Researcher: The target is a putative XRE-type DNA-binding protein from Actinomycetes, possibly just one domain, and the binder is a nanobody.

Target: MTVFRATAARDGRFWSVTIHDLPENTAGFTQGRNWTEAEEMTRDAIAGLLDIPADSFDVLLTPEDEEAARAIAAAQQAREEAERAEAAKQRSLQEAALVLTGRGFTVRDAGRALGVSYQRISQLTRGSDQRAGEAA

Starting nanobody: QVQLVETGGGLVQAGGSLRLSCATSGFIFRYFIMGWYRQAPGKERELVASISGGGSADYADSVKGRFTISRDNAKNTISLEMNSLKPDDTAVYYCNIAGRIKGIESNWGQGTQVTVSS

This is the structural model for those sequences.
């Protein structure tokens, strides 16, 4: 999906937007009262200027202020790293839950060993009925 | 070339009403926030009302509740309905794109005089 870059400059109470990645004979400028409106107007402007559906492309809006742009990028990278780490944790927990229950751990004992509830172990192992010898 | 033509000013008694209109050309009107400004003798030009492309309006405290800004994206015009006018509203009224936009030069029009007698 095509991504159009745009930069927003603070101008009093408004955001003034310059849209990049447009054809050379197409000038793209718009404004928004706040960040949300600036993004919306940018999308509308690209769609109208290029006569393409508003949902056929992505818009990347960043501030012209370099310090603000760097802060946003850093926060975004940290969020992505955290999301990847969380996904990896969930996969590891599921693998461990399957191994432990397959080795005869009850869901309660696997939960204690992995630091999660036994309900979570049951959820992670659903579809693999490996509850050996539980006398609950 | 951005062009802005204000009309509708005049002389009215305090408490009266006027409707200003602004015809625009030379830019894609609906993508910009438009504003009505006024300048009284000896004072700096001030923004009294603004309206986004989507129709969201904002007003200076001194005119809130008395003035209504509107826009017609099909005709590339903005209007200012002014009610309950006061002598302090006496000024030349101008329309323009609100704020500054890199790559677009928007000079002021001649404006339209509003005079409110006591």
């Amino acid at each position: 999906m095509t991504v159009f870059r745009a930069t927003a400059a603070r101008d009093g109470r408004f955001w003034s937007v310059t849209i990049h990645d447009l054809p050379e004979n197409t000038a793209g400028f718009t404004q928004g009262r706040n960040w949300t409106e600036a993004e919306e107007m940018t999308r509308d402007a690209i769609a109208g200027l290029l006569d393409i559906p508003a949902d056929s492309f992505d818009v990347l809006l960043t501030p012209e202020d370099e310090e603000a742009a760097r802060a946003i990028a850093a926060a975004q990278q940290a969020r992505e790293e955290a999301e990847r780490a969380e996904a990896a944790k969930q996969r590891s927990l599921q693998e461990a839950a399957l191994v432990l229950t397959g080795r005869g751990f009850t869901v309660r004992d696997a939960g204690r060993a992995l630091g999660v509830s036994y309900q979570r172990i049951s959820q992670l192992t659903r579809g693999s009925d490996q509850r050996a010898g539980e006398a609950a | 070339q951005v062009q802005l033509v204000e009309t509708g000013g005049g002389l009215v008694q305090a408490g009266g009403s006027l409707r200003l209109s602004c015809a625009t050309s030379g830019f894609i009107f609906r993508y910009f926030i438009m504003g009505w400004y006024r300048q009284a003798p000896g004072k700096e030009r001030e923004l009294v009302a603004s309206i986004s492309g989507g129709g969201s309006a904002d007003y200076a405290d001194s005119v809130k509740g008395r003035f209504t800004i509107s826009r017609d994206n099909a005709k590339n015009t903005i209007s200012l309905e002014m009610n309950s006018l006061k002598p302090d509203d006496t000024a030349v009224y101008y329309c323009n794109i609100a704020g500054r936009i890199k790559g677009i030069e928007s000079n002021w029009g001649q404006g339209t005089q509003v005079t409110v007698s006591s």

Where is the site?

Modeller: It spans the target's strands around F14 and F29 to G32, the loop residue R33, and a helix running from E37 to L49. Numbering is sequential along each chain, rather than by an antibody scheme. All structures and binding effects here are computed, not measured.

Researcher: The binder's G54, in CDR2, has no steady target contact. Does G54R weaken the hold?

Modeller: No, the predicted hold becomes firmer. Arginine lies against the target's E40 and M41 and forms salt bridges with E40 and D44, so its positive charge probably suits this acidic helix. This mutant becomes the reference.

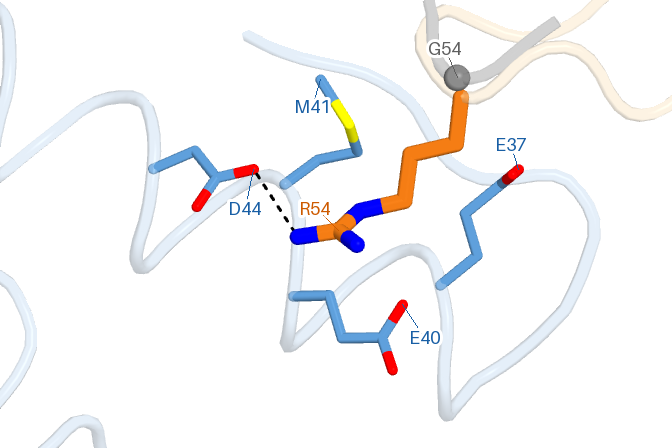
G54R near the target's E40, M41 and D44, with the old side chain gray, the new one orange and target residues blue. Throughout, dashed lines are the polar contacts of just the one model drawn; the discussion ignores those that don't recur across predictions.

Researcher: The binder's S50 rests on the target's F14 and hydrogen-bonds to its R33. Rate S50G for binding.

Modeller: Harmful, the predictions say. Glycine keeps neither contact. Other binder residues close in on the target's R33, but apparently cannot replace the serine. S50 stays.

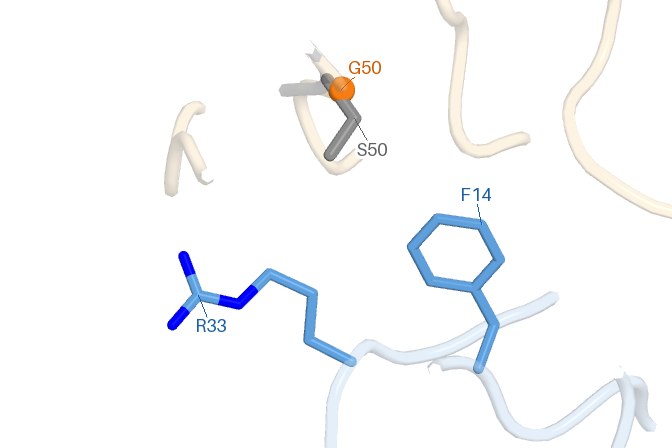
S50G beside the target's F14 and R33.

Researcher: In CDR1, the binder's Y31 touches the target's A45 and makes backbone hydrogen bonds with its T30 and Q31. The binder's S52 hydrogen-bonds to the target's E37. Do Y31T and S52V leave binding intact?

Modeller: No, predicted binding is greatly impaired, and neither is kept. Threonine loses the bond to the target's Q31, while valine touches its E37 and M41 but has no side-chain hydrogen-bond donor. The missing ring or either lost bond could be responsible.

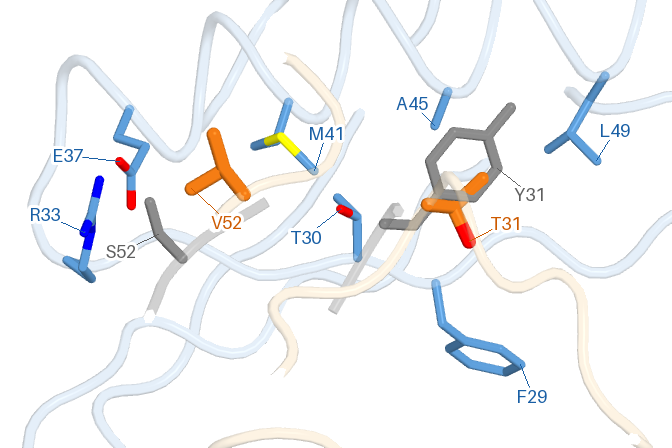
Y31T and S52V with the target's T30, E37, M41 and A45.

Researcher: The binder's G99, in CDR3, only grazes the target's D11 and F14. Does G99L loosen the grip?

Modeller: Yes, the predicted grip is far weaker, so glycine stays. No reliable bound arrangement emerges, leaving no contacts to interpret. Leucine may be too bulky, or the loop may need glycine's backbone freedom.

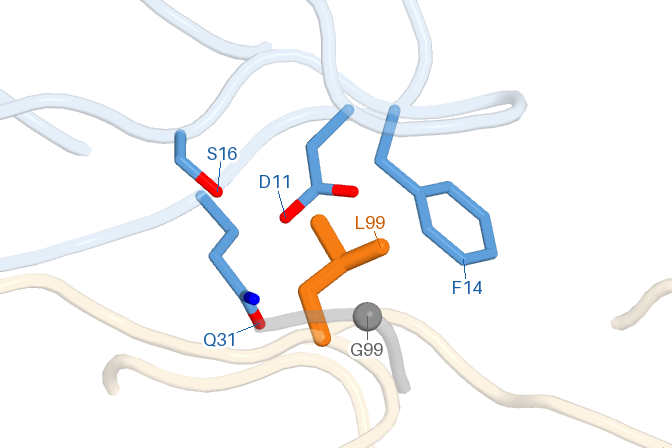
G99L near the target's D11, F14, S16 and Q31.

Researcher: With the binder's G99 as before, and its A57 just brushing the target's R33, how do A57G and G99S rate?

Modeller: Very harmful in the model, and both are dropped. Position 57 remains peripheral. Serine meets the target's D11 and F14 and hydrogen-bonds to its S16 and Q31, but the binder's A98 loses its backbone bond to that Q31. The loop may be displaced, though A57G could also contribute.

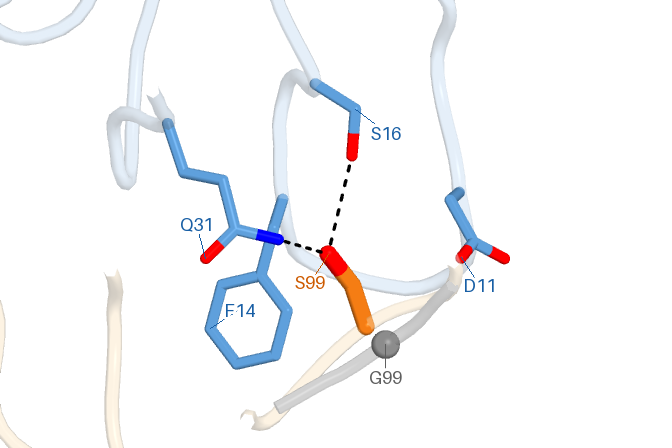
G99S among the target's D11, F14, S16 and Q31.

Researcher: Back to the binder's S52 and its hydrogen bond with the target's E37. Does binding survive S52N?

Modeller: Yes, it is predicted to be essentially untouched. Asparagine keeps the bond and adds packing on the target's E37 and M41. Gains and losses elsewhere may cancel out, and the reference is unchanged.

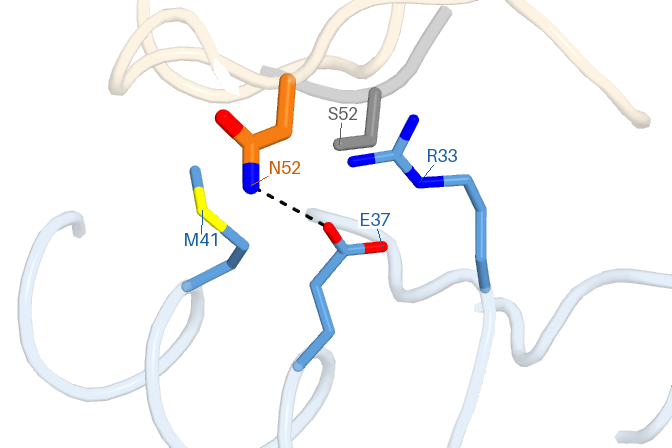
S52N beside the target's R33, E37 and M41.

Researcher: The binder's Y31 still contacts the target's T30, Q31 and A45, and its S52 the target's E37. Does pairing Y31F with S52N reduce the hold?

Modeller: No, the computed hold is firmer, and both enter the reference. Phenylalanine gives up the backbone bond to the target's Q31 but lies across its A45, G48 and L49, while asparagine bonds to E37 as before. Since S52N alone is neutral, Y31F probably makes the difference: a ring without a hydroxyl suits that nonpolar patch.

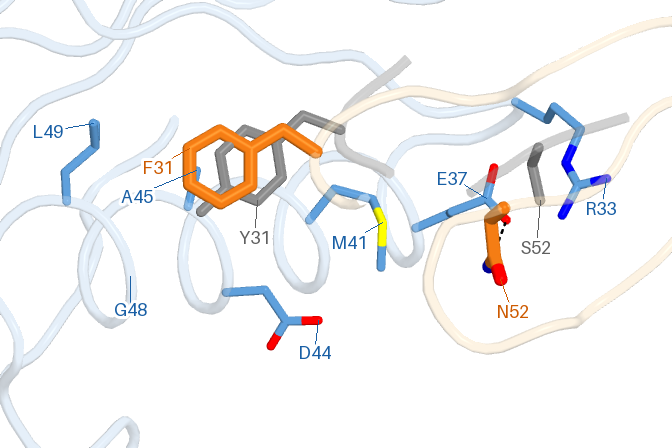
Y31F and S52N with the target's E37, M41, A45, G48 and L49.

Researcher: The binder's R100 has a salt bridge and a backbone bond with the target's D11. Its K102 touches the target's F29 and pairs with E64. Rate R100G with K102R.

Modeller: Neutral, by prediction, so neither is adopted. Glycine scarcely reaches the target, while the new arginine keeps the salt bridge to the target's E64 but leaves F29. The D11 bridge seems dispensable, unless K102R offsets its loss.

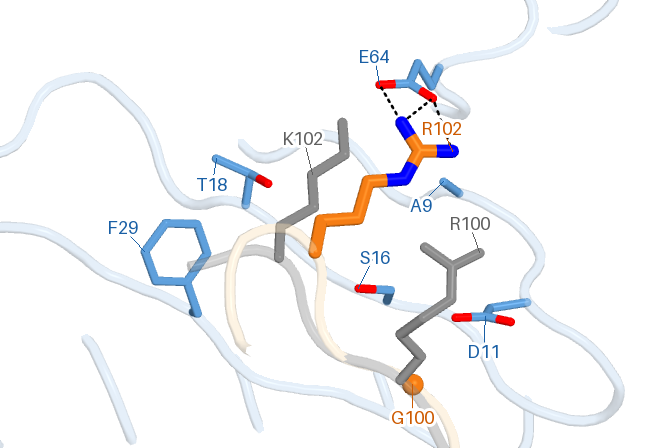
R100G and K102R near the target's D11, S16, F29 and E64.

Researcher: The binder's A98 sits on the target's F14 and bonds through its backbone to the target's Q31. Its G103 skims the target's F29. Do A98V and G103D preserve binding?

Modeller: No, they impair modelled binding and are dropped. Valine keeps alanine's contacts and aspartate lies on the target's F29, but the binder's K102 loses its salt bridge to the target's E64. The added negative charge may disturb that pair, or valine may crowd the loop.

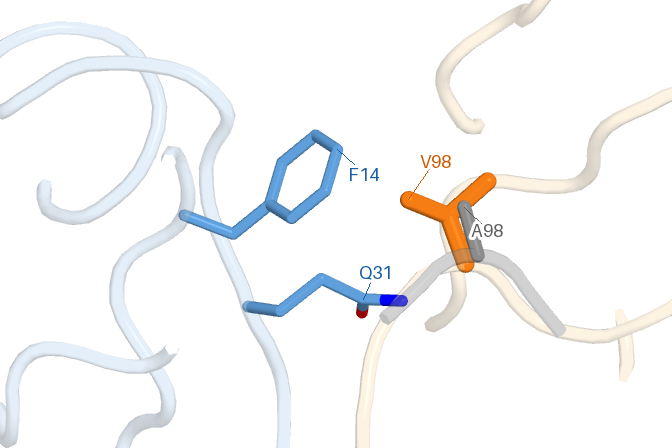
A98V beside the target's F14 and Q31.

Researcher: The binder's F32 lies on the target's F29 and T30, and its A57 hardly meets the target's R33. Do F32A and A57P weaken the hold?

Modeller: Yes, the expected hold is reduced, and the reference stands. Alanine only grazes the target's Q31. Proline stays peripheral, but the binder's neighbouring D58 loses a salt bridge with the target's R33. Either mutation could be costly.

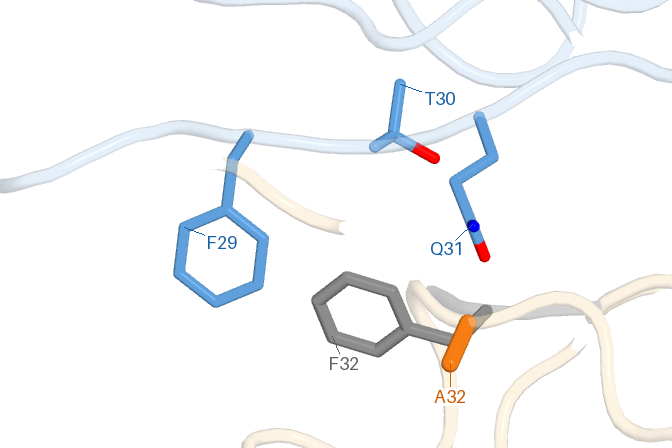
F32A near the target's F29, T30 and Q31.

Researcher: The binder's I28 brushes the target's L49, and its G99 the target's F14. Rate I28T with G99A.

Modeller: Harmful in the predictions, so neither stays. Threonine makes no lasting contact. Alanine packs on the target's F14 and Q31 and gains a backbone bond to Q31 as the binder's A98 loses its own. Every replacement of G99 so far fares worse, suggesting a need for glycine, though only leucine comes alone.

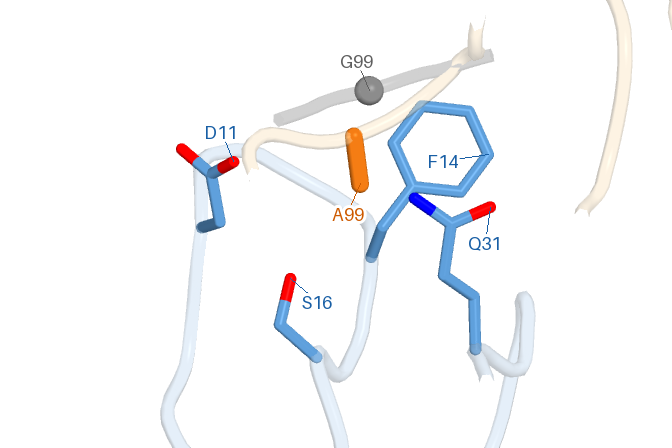
G99A among the target's D11, F14, S16 and Q31.

Researcher: The binder's G53 just reaches the target's M41, and its I101 rests on the target's Q31. Do G53S and I101V leave binding intact?

Modeller: Yes, and they are predicted to improve it, so both join the reference. Serine settles on the target's M41, and valine covers its F29, T30 and Q31. The binder's I33 also gains contact with the target's E37 and M41. A closer fit to both helix and strand is plausible, but the credit cannot be divided.

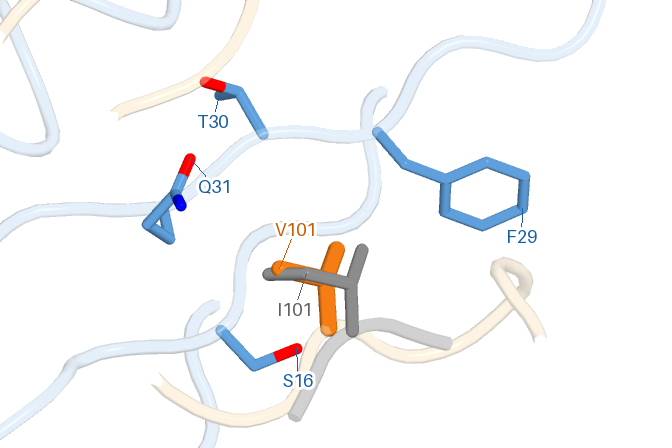
I101V against the target's F29, T30 and Q31.

Researcher: The binder's F32 now spans the target's F29, T30 and Q31. Does F32A alone reduce the hold?

Modeller: Yes, the predicted hold drops sharply, and F32 stays. Alanine hardly reaches the target's Q31, and the binder's I33 and S53 come off the target's M41. The ring probably both covers the strand and positions its neighbours.

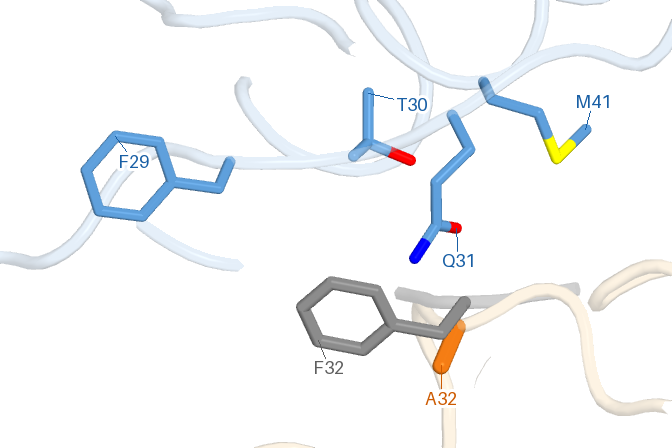
F32A with the target's F29, T30, Q31 and M41.

Researcher: Take the binder's F32 again, on those same strand residues. Rate F32N.

Modeller: Very harmful, as modelled, and it is not kept. Asparagine hydrogen-bonds to the target's Q31, but the ring's packing is gone, and the binder's I33 and S53 again leave the target's M41. A polar bond seems a poor substitute for a broad nonpolar surface.

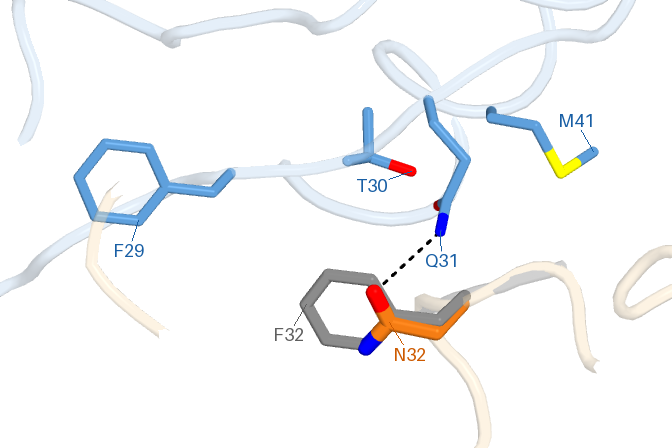
F32N with the target's F29, T30, Q31 and M41.

Researcher: The binder's I33 bonds through its backbone to the target's Q31 and packs on its Q31, G32, R33, E37 and M41. The binder's I97 only skims that Q31. Does binding withstand I33V with I97G?

Modeller: No, computed binding is impaired, and both are dropped. Valine keeps the bond but loses the target's G32 and E37. Glycine stays marginal, while the binder's V101 slips off the target's F29 and T30. Shorter reach at 33 or weaker loop support at 97 could explain it.

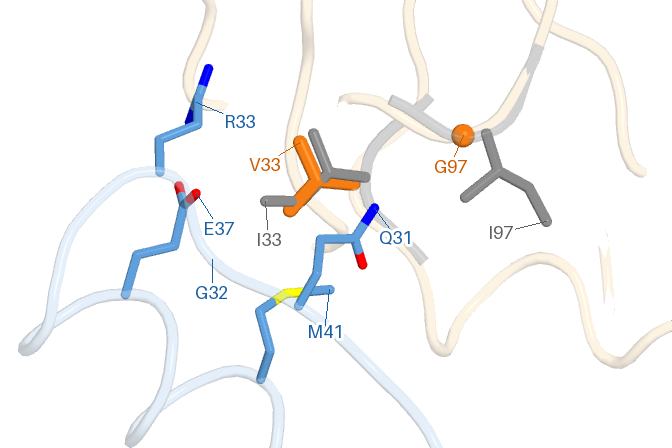
I33V and I97G near the target's Q31, G32, R33, E37 and M41.

Researcher: Which design is best overall?

Modeller: The one carrying Y31F, S52N, G53S, G54R and I101V. It is predicted to bind far better than the start, with a confidently modelled interface.

Final nanobody: QVQLVETGGGLVQAGGSLRLSCATSGFIFRFFIMGWYRQAPGKERELVASINSRGSADYADSVKGRFTISRDNAKNTISLEMNSLKPDDTAVYYCNIAGRVKGIESNWGQGTQVTVSS

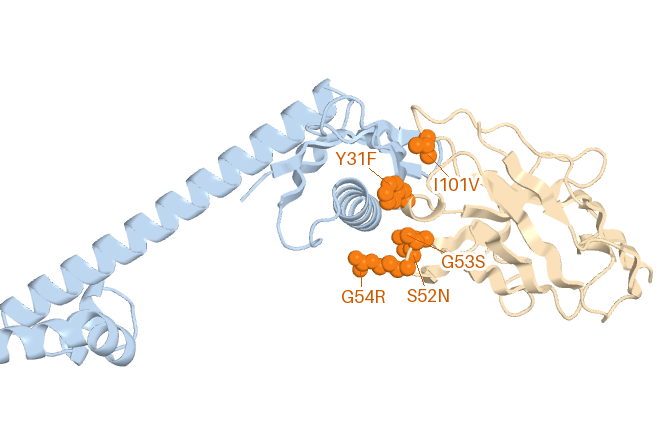
The final complex, with the target pale blue, the binder pale orange and side chains that differ from the start as orange spheres.

Researcher: What does this target want from a binder?

Modeller: The predictions favor a nonpolar CDR1: phenylalanine at 31 against the target's A45, G48 and L49, phenylalanine at 32 on its strand, and isoleucine at 33 between strand and helix. In CDR2, they favor arginine at 54 for the target's E40 and D44, serine at 50 for its R33, and a small hydrogen-bond donor at 52 for its E37. The binder's S53 and V101 are favored as a pair. In CDR3, they favor keeping A98 and G99 small, with a positive residue at 102 facing the target's E64.

The changes they disfavor most clearly are removing the ring at 32, stripping the side chain from 50, and adding bulk at 99, where even new contacts come without better predicted binding.